Researcher: The target is a DUF2059 domain-containing protein from an unclassified Bradyrhizobium.

Target sequence: MKHRCRYVVVASAIWLTAAAPPSARAQATSQESLAAAKELVSVMHMNDQATALLPIVLKNLRPTIVQGRAEVALQYDALIPKFTQAFQGRVSEFSDAIAVIYARNFSADDLRTMAEFYRTPTGQRVLQKLPSVTQESSIAGQKFGQALGEEIRKQMVDELRKKGLDL

Starting minibinder: MKKLSKKDKRKAKKSEKKLEKILEKIFSKLYKLVVPIYVNGQFDPDEVEDVIEEIKDLFKKLD

Computed backbone of the complex, before any changes:
Amino acid sequence: MKHRCRYVVVASAIWLTAAAPPSARAQATSQESLAAAKELVSVMHMNDQATALLPIVLKNLRPTIVQGRAEVALQYDALIPKFTQAFQGRVSEFSDAIAVIYARNFSADDLRTMAEFYRTPTGQRVLQKLPSVTQESSIAGQKFGQALGEEIRKQMVDELRKKGLDL
Amino acid sequence: MKKLSKKDKRKAKKSEKKLEKILEKIFSKLYKLVVPIYVNGQFDPDEVEDVIEEIKDLFKKLD
């Protein structure tokens, strides 16, 4: 229900500022575009990042589910390989669908240009560091918003008091 | 090697069913976990936290 506009789709934003692709959806997915899209997915390590989330989720859930009960811990830990294998297969299916979406929206040349950037040492550092930069920026934004909200609240209280409201 | 009693087998099966429901919830929320990676190049910590809290709430209701 909440739509988070946290898309930092730098490549998409840059590519979308060009003239609207007149038949991007009607540009049939070519073998060349699809291959380039799959290369981009691979260079950005998208599948590896996606499969790494499951251990994080399961680790965070473990205390709540296990609650110090050794029998439950054994069952929980024994299911992890099954969960991981199933999740990895679903990520692979999703990854293939995403590659088709990219191939429909970008030319093979665009996709290869994106992959060339991410293949560089700088591109790899971007992939590694952007999560931290995003998290730190979010924390800074929260602090800014809290400080602004306090200042506005103080101004509202002061204005009410000037109008003779006892607070 | 210890045999499982009938009581122990019933507890193990009940716990397995609860864990399977958690699996189903995780898979139903797959898009929240992975779409940001494919769109933004990174996971969204707030979406991951939301999924974790939804599963914790589901687990509490299963008790």
């Amino acid at each position: 229900m909440k739509h988070r506009c946290r898309y930092v789709v730098v490549a998409s934003a840059i590519w979308l500022t060009a003239a609207a692709p007149p038949s991007a959806r009607a540009q049939a997915t070519s073998q060349e575009s699809l291959a380039a899209a799959k290369e981009l997915v691979s260079v950005m390590h998208m599948n590896d990042q996606a499969t790494a989330l499951l251990p994080i989720v399961l680790k965070n859930l473990r205390p709540t589910i296990v609650q110090g009960r050794a029998e439950v811990a054994l069952q929980y830990d024994a299911l992890i390989p099954k969960f991981t294998q199933a999740f990895q297969g679903r990520v692979s299916e999703f990854s293939d669908a995403i590659a088709v979406i990219y191939a429909r929206n970008f030319s093979a040349d665009d996709l290869r240009t994106m992959a060339e950037f991410y293949r560089t040492p700088t591109g790899q550092r971007v992939l590694q560091k952007l999560p931290s930069v995003t998290q730190e920026s979010s924390i800074a934004g929260q602090k800014f918003g809290q400080a602004l909200g306090e200042e506005i609240r103080k101004q509202m209280v002061d204005e009410l008091r000037k109008k003779g409201l006892d607070l | 090697m210890k045999k499982l009693s009938k009581k122990d087998k019933r507890k193990a099966k009940k716990s397995e069913k609860k864990l399977e429901k958690i699996l189903e919830k995780i898979f139903s929320k797959l898009y929240k976990l992975v779409v940001p990676i494919y769109v933004n190049g990174q996971f969204d910590p707030d979406e991951v936290e939301d999924v974790i809290e939804e599963i914790k709430d589901l687990f509490k209701k299963l008790d």

Modeller: None of these binders has been made or tested, and every structure and outcome is a prediction.

Researcher: In the binder's first helix, Ile37 rests against the target's Met46, Gln49, Ala50 and Leu53. What does I37Y do?

Modeller: The mutant ranks far lower than the starting design, and the prediction cannot place it reliably on the target. Tyrosine may be too long for a spot that suits a compact, branched side chain.

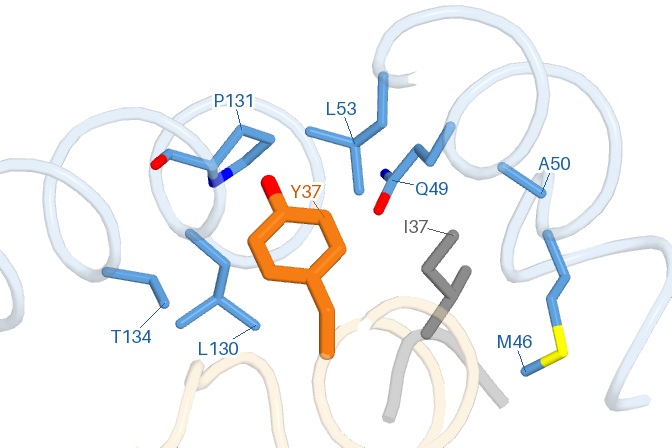
I37Y beside target Met46, Gln49, Ala50 and Leu53, with the old side chain gray, the new one orange and target residues blue. Here and below, any dashes link polar atoms that lie close in one sampled model; some don't hold up in repeat predictions, and the text doesn't count them.

Researcher: Leu23, in the same helix, touches the target's Phe83. How does L23F fare?

Modeller: It ranks higher and becomes the running best. The ring keeps Phe83 and also reaches the target's Leu58, Tyr76, Leu79 and Ile80. It probably fills a hydrophobic hollow that leucine leaves partly empty.

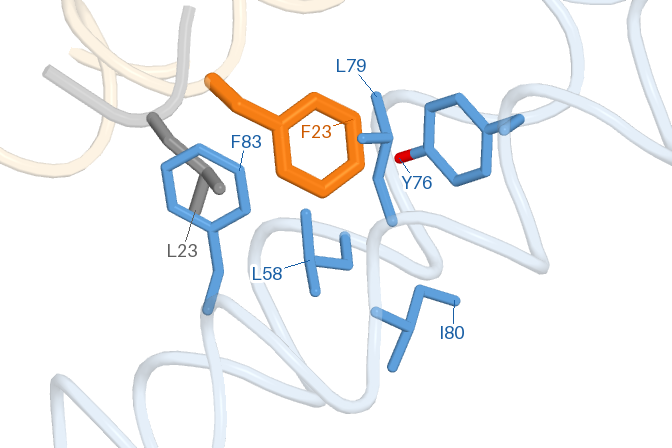
L23F among target Leu58, Tyr76, Leu79, Ile80 and Phe83.

Researcher: What about F27E/Y31F/Y38M/Q42F? Binder Phe27 lies against target Phe83, Ala86 and Phe87, while Tyr31 has no lasting contact. Tyr38 sits among target Met46, Ala50, Phe94, Ser95 and Ile98, hydrogen-bonding to Asn47 and, through its backbone, Tyr102. Loop residue Gln42 touches target Leu130 and Pro131 and hydrogen-bonds to Thr134.

Modeller: Together they rank lower than the running best. Glu27 loses Ala86, Phe31 reaches target Phe87, Arg90, Val91 and Phe94, and Phe42 trades the Thr134 bond for packing. Met38 gives up Ala50 and the Asn47 bond. That is a plausible cost, but the edits cannot be separated here.

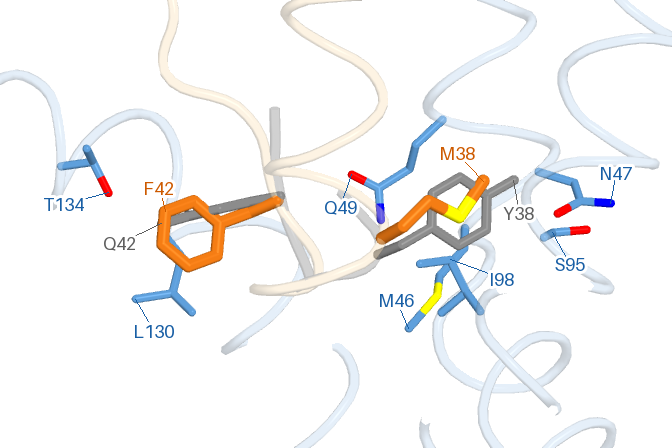
Y38M and Q42F near target Met46, Asn47, Ile98, Leu130 and Thr134.

Researcher: Pro36, in the first helix, has no consistent contact with the target. And P36D?

Modeller: This mutant ranks far lower, with no dependable bound arrangement. Contacts don't explain it. The proline may shape the end of the helix, positioning the binder's Ile37 and Tyr38.

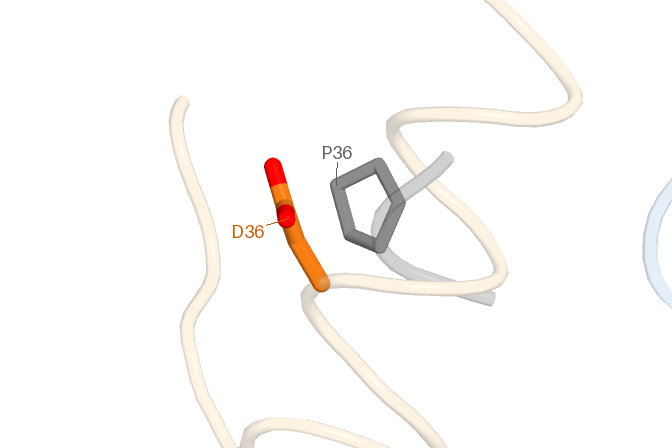
P36D, with no target residue close enough to be drawn.

Researcher: In the binder's second helix, Lys56 leans on target Leu61 and Thr64. What happens with K56L?

Modeller: The ranking is lower. Leucine touches the same residues, so the contacts give no clear reason. Lysine may suit this position because it offers a nonpolar stem while its charged tip stays in water.

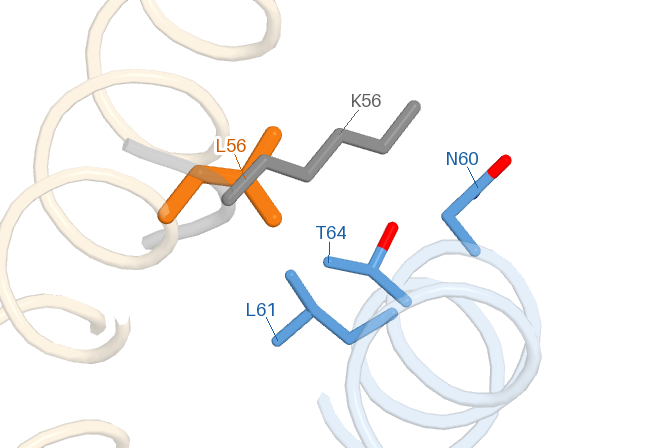
K56L beside target Asn60, Leu61 and Thr64.

Researcher: Nearby, binder Phe59 meets target Thr64 and Ile65. How does F59I compare?

Modeller: It ranks higher and is carried forward with L23F. Ile59 keeps only Ile65, and binder Phe23 loses Ile80. However, binder Ile22, Leu30 and Val34 gain target Ile65, Val57 and Phe87, respectively. The smaller side chain may let the first helix settle more snugly.

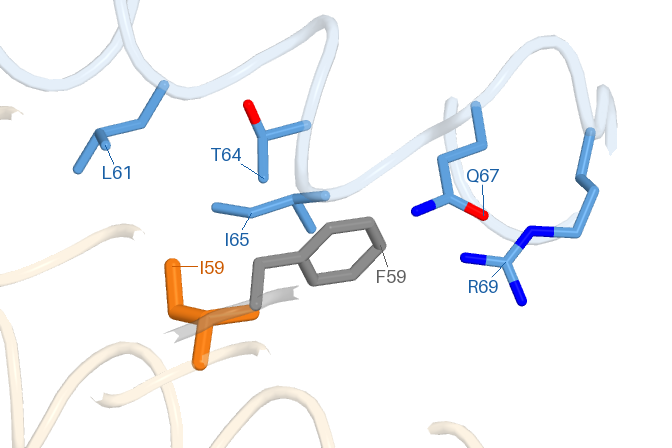
F59I near target Leu61, Thr64 and Ile65.

Researcher: Suppose I37Y is made on this running best, where Ile37 still touches target Met46, Gln49, Ala50 and Leu53?

Modeller: Again it ranks far lower. This time the tyrosine is placed, hydrogen-bonding to the Met46 backbone but losing Leu53. Binder Val34 leaves Ala50, and binder Tyr38 and Gly41 lose their backbone bonds to target Tyr102 and Gln49. The ring seems to push its neighbours out of position.

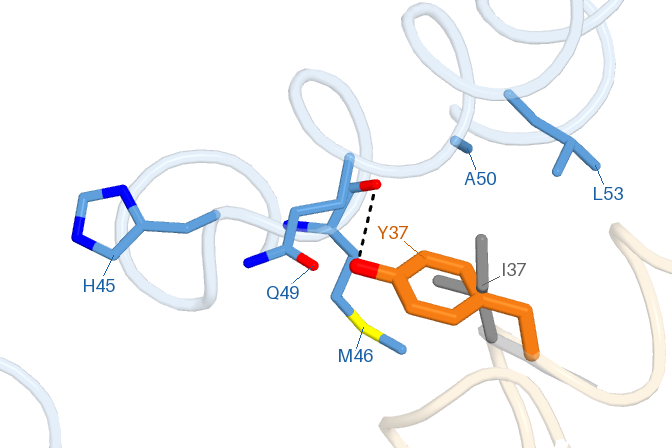
I37Y beside target His45, Met46, Gln49, Ala50 and Leu53.

Researcher: Phe43, in the binder's loop, contacts target Leu53. What comes of F43I?

Modeller: The mutant ranks about level, so the running best keeps phenylalanine. Isoleucine also reaches Leu53, suggesting that this contact needs a hydrophobic side chain but not necessarily a ring.

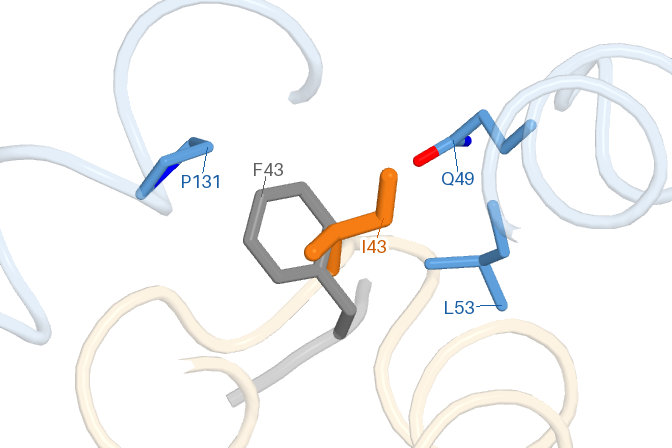
F43I near target Gln49, Leu53 and Pro131.

Researcher: Consider F23I/L33P/V34F/I59M. On the target, Phe23 touches Leu58, Tyr76, Leu79 and Phe83, Leu33 grazes Leu53 and Val57, Val34 meets Ala50, Phe87 and Phe94, and Ile59 touches Ile65.

Modeller: That combination ranks far lower and yields no trustworthy complex. Proline could disrupt the helix, Phe34 could crowd its site, and Ile23 could underfill the hollow. No single edit can be blamed.

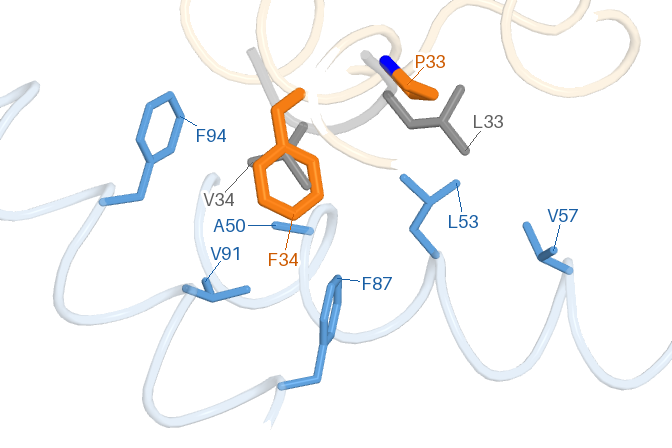
V34F and L33P near target Ala50, Leu53, Val57, Phe87 and Phe94.

Researcher: Early in the first helix, Ala12 makes a backbone hydrogen bond to target Gln75. Does A12Q matter?

Modeller: The ranking is essentially unchanged, and the edit is not kept. Gln12 makes the same bond, which presumably depends little on the side chain.

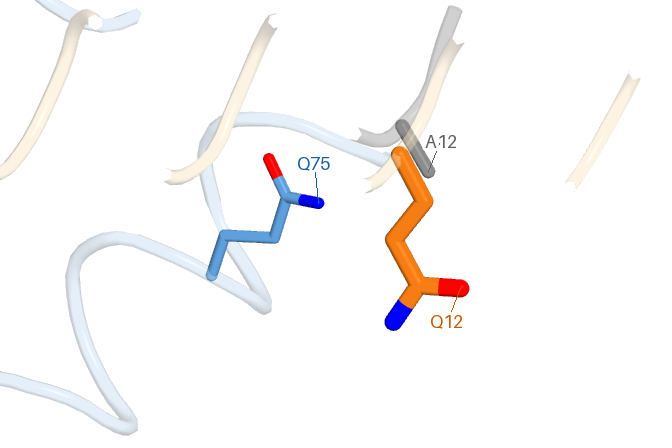
A12Q beside target Gln75.

Researcher: How about F27E/Q42F/D46Q/E49S? Phe27 now touches target Leu54, Phe83 and Phe87. Gln42 still meets target Leu130 and Pro131 and bonds to Thr134. In the binder's second helix, Asp46 hydrogen-bonds to target Ser138, while Glu49 has no regular partner.

Modeller: This mutant ranks higher, and all four edits join the running best. Glu27 keeps Phe83 and forms a salt bridge with target Arg90. Phe42 lies against Leu130, Pro131 and Thr134, a largely nonpolar surface that should suit a ring. Binder Gln46 and Ser49 make no persistent contact, while binder Ile26 and Leu30 gain Phe83. The credit belongs to the group, though it shows that F27E and Q42F, both in an earlier lower-ranking mutant, can work in other company.

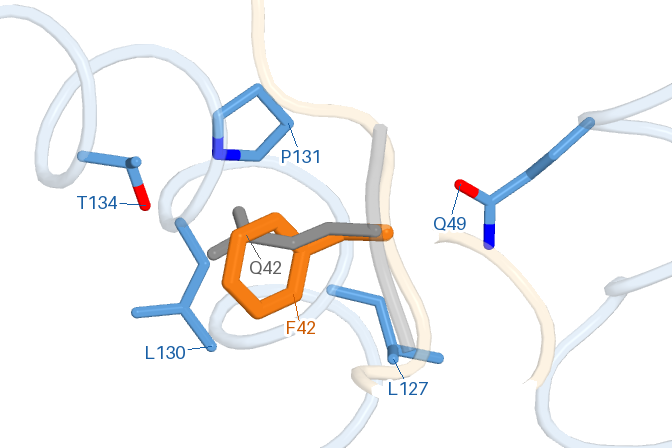
Q42F near target Leu127, Leu130, Pro131 and Thr134.

Researcher: Take S15Y/F23V/Y38V/F43V. Binder Ser15 hydrogen-bonds to target Gln75, and Phe23 touches target Tyr76, Leu79 and Phe83. Tyr38 fills the site around target Met46, Phe94, Ser95 and Ile98, bonding to Asn47 and Tyr102. Phe43 meets target Leu53 and Pro131.

Modeller: It ranks far lower. Tyr15 swaps the Gln75 bond for contact with target Val72. Val23 touches only Leu58 and Phe83, Val38 loses Met46 and both hydrogen bonds, and Val43 just brushes target Thr134. Shrinking several aromatic side chains probably leaves gaps, though each edit's share is unknown.

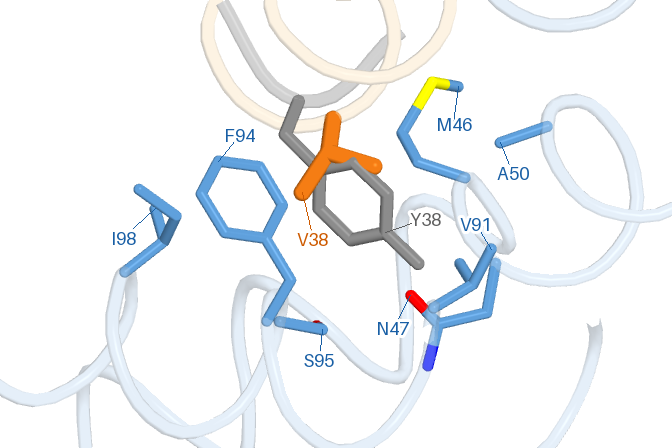
Y38V among target Met46, Asn47, Phe94, Ser95 and Ile98.

Researcher: Binder Tyr31 has no sustained contact with the target. What does Y31F do alone?

Modeller: It ranks lower, even though Phe31 reaches target Phe87, Arg90, Val91 and Phe94. Binder Ile26 and Leu30 lose target Phe83, and binder Leu19 moves from target Leu79 to Val72. Without the hydroxyl, the ring may tuck in at the expense of packing elsewhere along the helix.

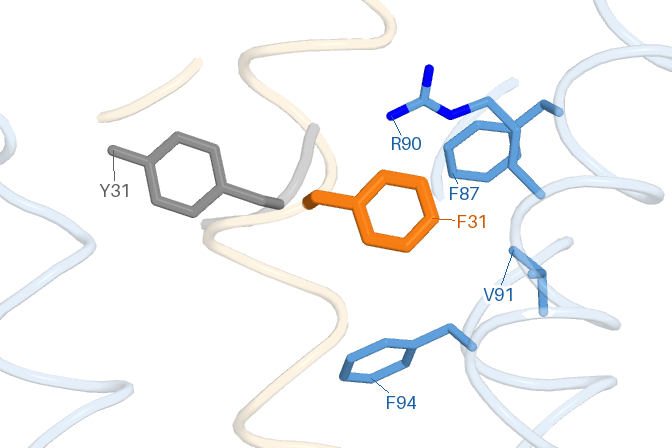
Y31F beside target Phe87, Arg90, Val91 and Phe94.

Researcher: Pro45 opens the binder's second helix, against target Pro131 and Gln135. What is the effect of P45G?

Modeller: The mutant ranks lower. Glycine holds neither contact, and binder Ile26, Glu27 and Leu30 lose target Phe83. Proline likely supplies both a packing surface and stiffness next to the loop.

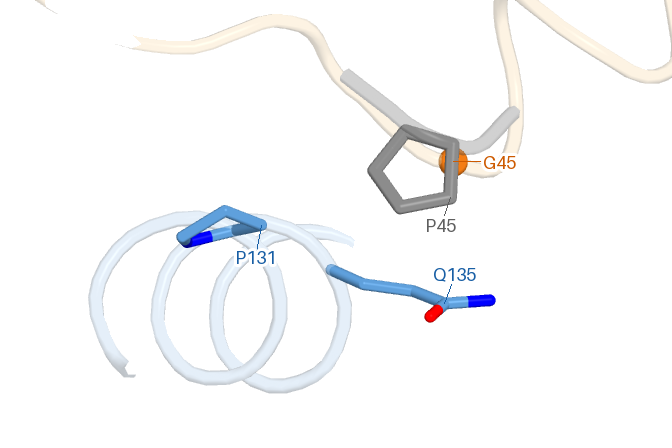
P45G near target Pro131 and Gln135.

Researcher: Binder Val34 sits among target Ala50, Phe87 and Phe94. Where does V34L land?

Modeller: Lower than the running best. Leucine keeps Ala50 and Phe94 but loses Phe87, while binder Ile22 leaves target Ile65, and Ile26 and Glu27 leave target Phe83. The space appears sized for valine. Binder Glu20 gains a salt bridge to target Lys82, as in several other lower-ranking mutants, but that evidently isn't enough.

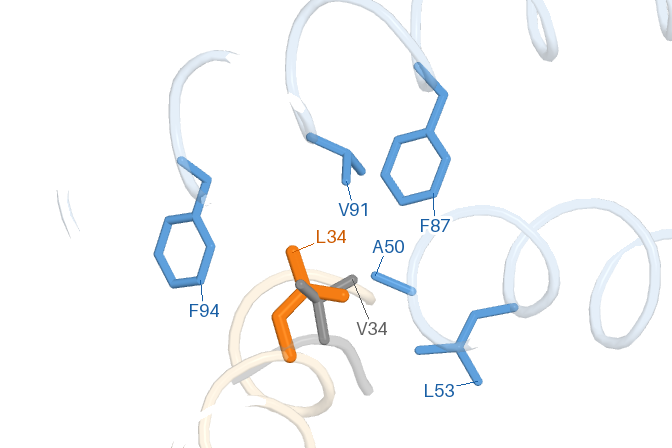
V34L among target Ala50, Leu53, Phe87 and Phe94.

Researcher: And F23N, where the binder's ring contacts target Tyr76, Leu79 and Phe83?

Modeller: That ranks far lower. Asparagine finds no stable partner, binder Ala12 and Ser15 lose their bonds to target Gln75, and binder Ile22 loses target Ile65. A small polar group is poorly matched to this greasy hollow, and the early part of the helix seems to loosen with it.

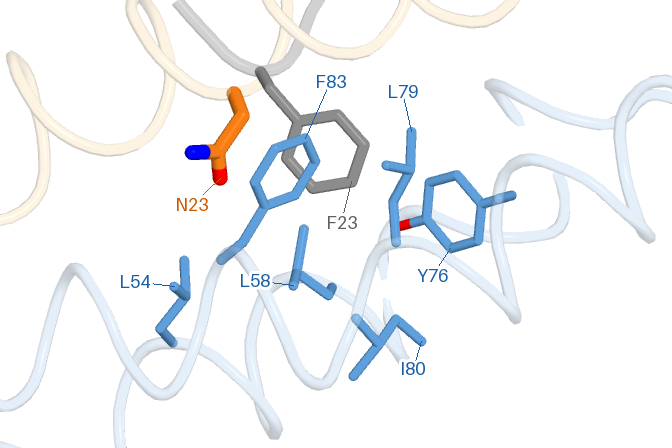
F23N near target Leu58, Tyr76, Leu79, Ile80 and Phe83.

Researcher: What of E16F/I26A/D44A/I55Y? On the target, Glu16 skims Gln75, Ile26 touches Leu58, Leu61 and Phe83, the loop's Asp44 meets Thr134, and Ile55 rests on Leu61.

Modeller: The mutant ranks far lower, and its position on the target is unresolved. Ala26 may leave a cavity and Tyr55 may crowd Leu61, but neither edit is isolated.

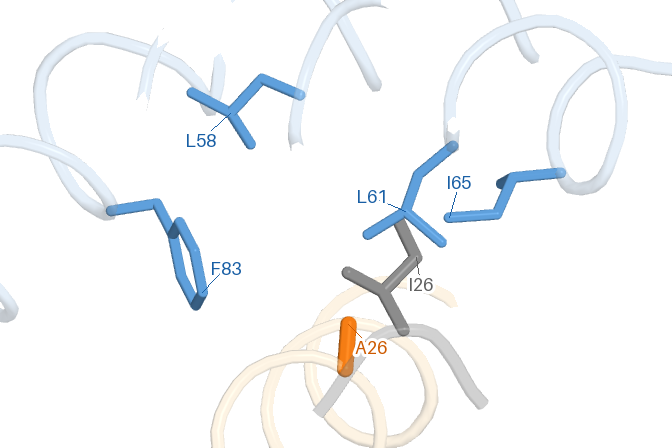
I26A near target Leu58, Leu61, Ile65 and Phe83.

Researcher: Which design is best overall?

Modeller: The one carrying L23F/F27E/Q42F/D46Q/E49S/F59I. It ranks far higher than the start, and its interface is predicted with confidence.

Final sequence: MKKLSKKDKRKAKKSEKKLEKIFEKIESKLYKLVVPIYVNGFFDPQEVSDVIEEIKDLIKKLD

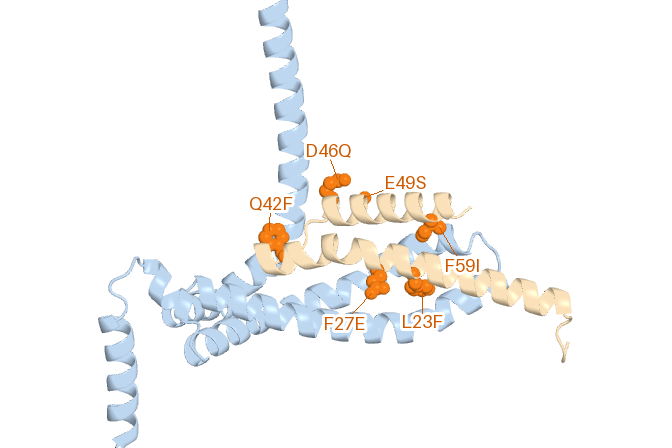
The final complex, with the target pale blue, the binder pale orange and side chains that differ from the start as orange spheres.

Researcher: What does this target want from a binder?

Modeller: The predictions favor a hydrophobic helix face fitted closely to the target's helices. Binder position 23 prefers a large nonpolar ring against target Tyr76, Leu79 and Phe83, supported by binder Leu19, Ile26 and Leu30. Near target Ala50, compact Val34 and Ile37 do better than the larger residues tried. Binder Tyr38 combines packing with a hydrogen bond to target Asn47, though it was only replaced alongside other edits.

In the second helix, the predictions favor Pro45, Lys56 and isoleucine at 59. Glu27 facing target Arg90 and Phe42 over target Leu130 and Pro131 are supported only as part of a group. Position 43 accepts phenylalanine or isoleucine, and position 12 alanine or glutamine.

They disfavor a small polar residue at 23, extra bulk at 34 or 37, and trading Pro36 for aspartate or Pro45 for glycine. New contacts are not enough in themselves: Phe31 gains them and still ranks lower, probably because the rest of the helix fits less well.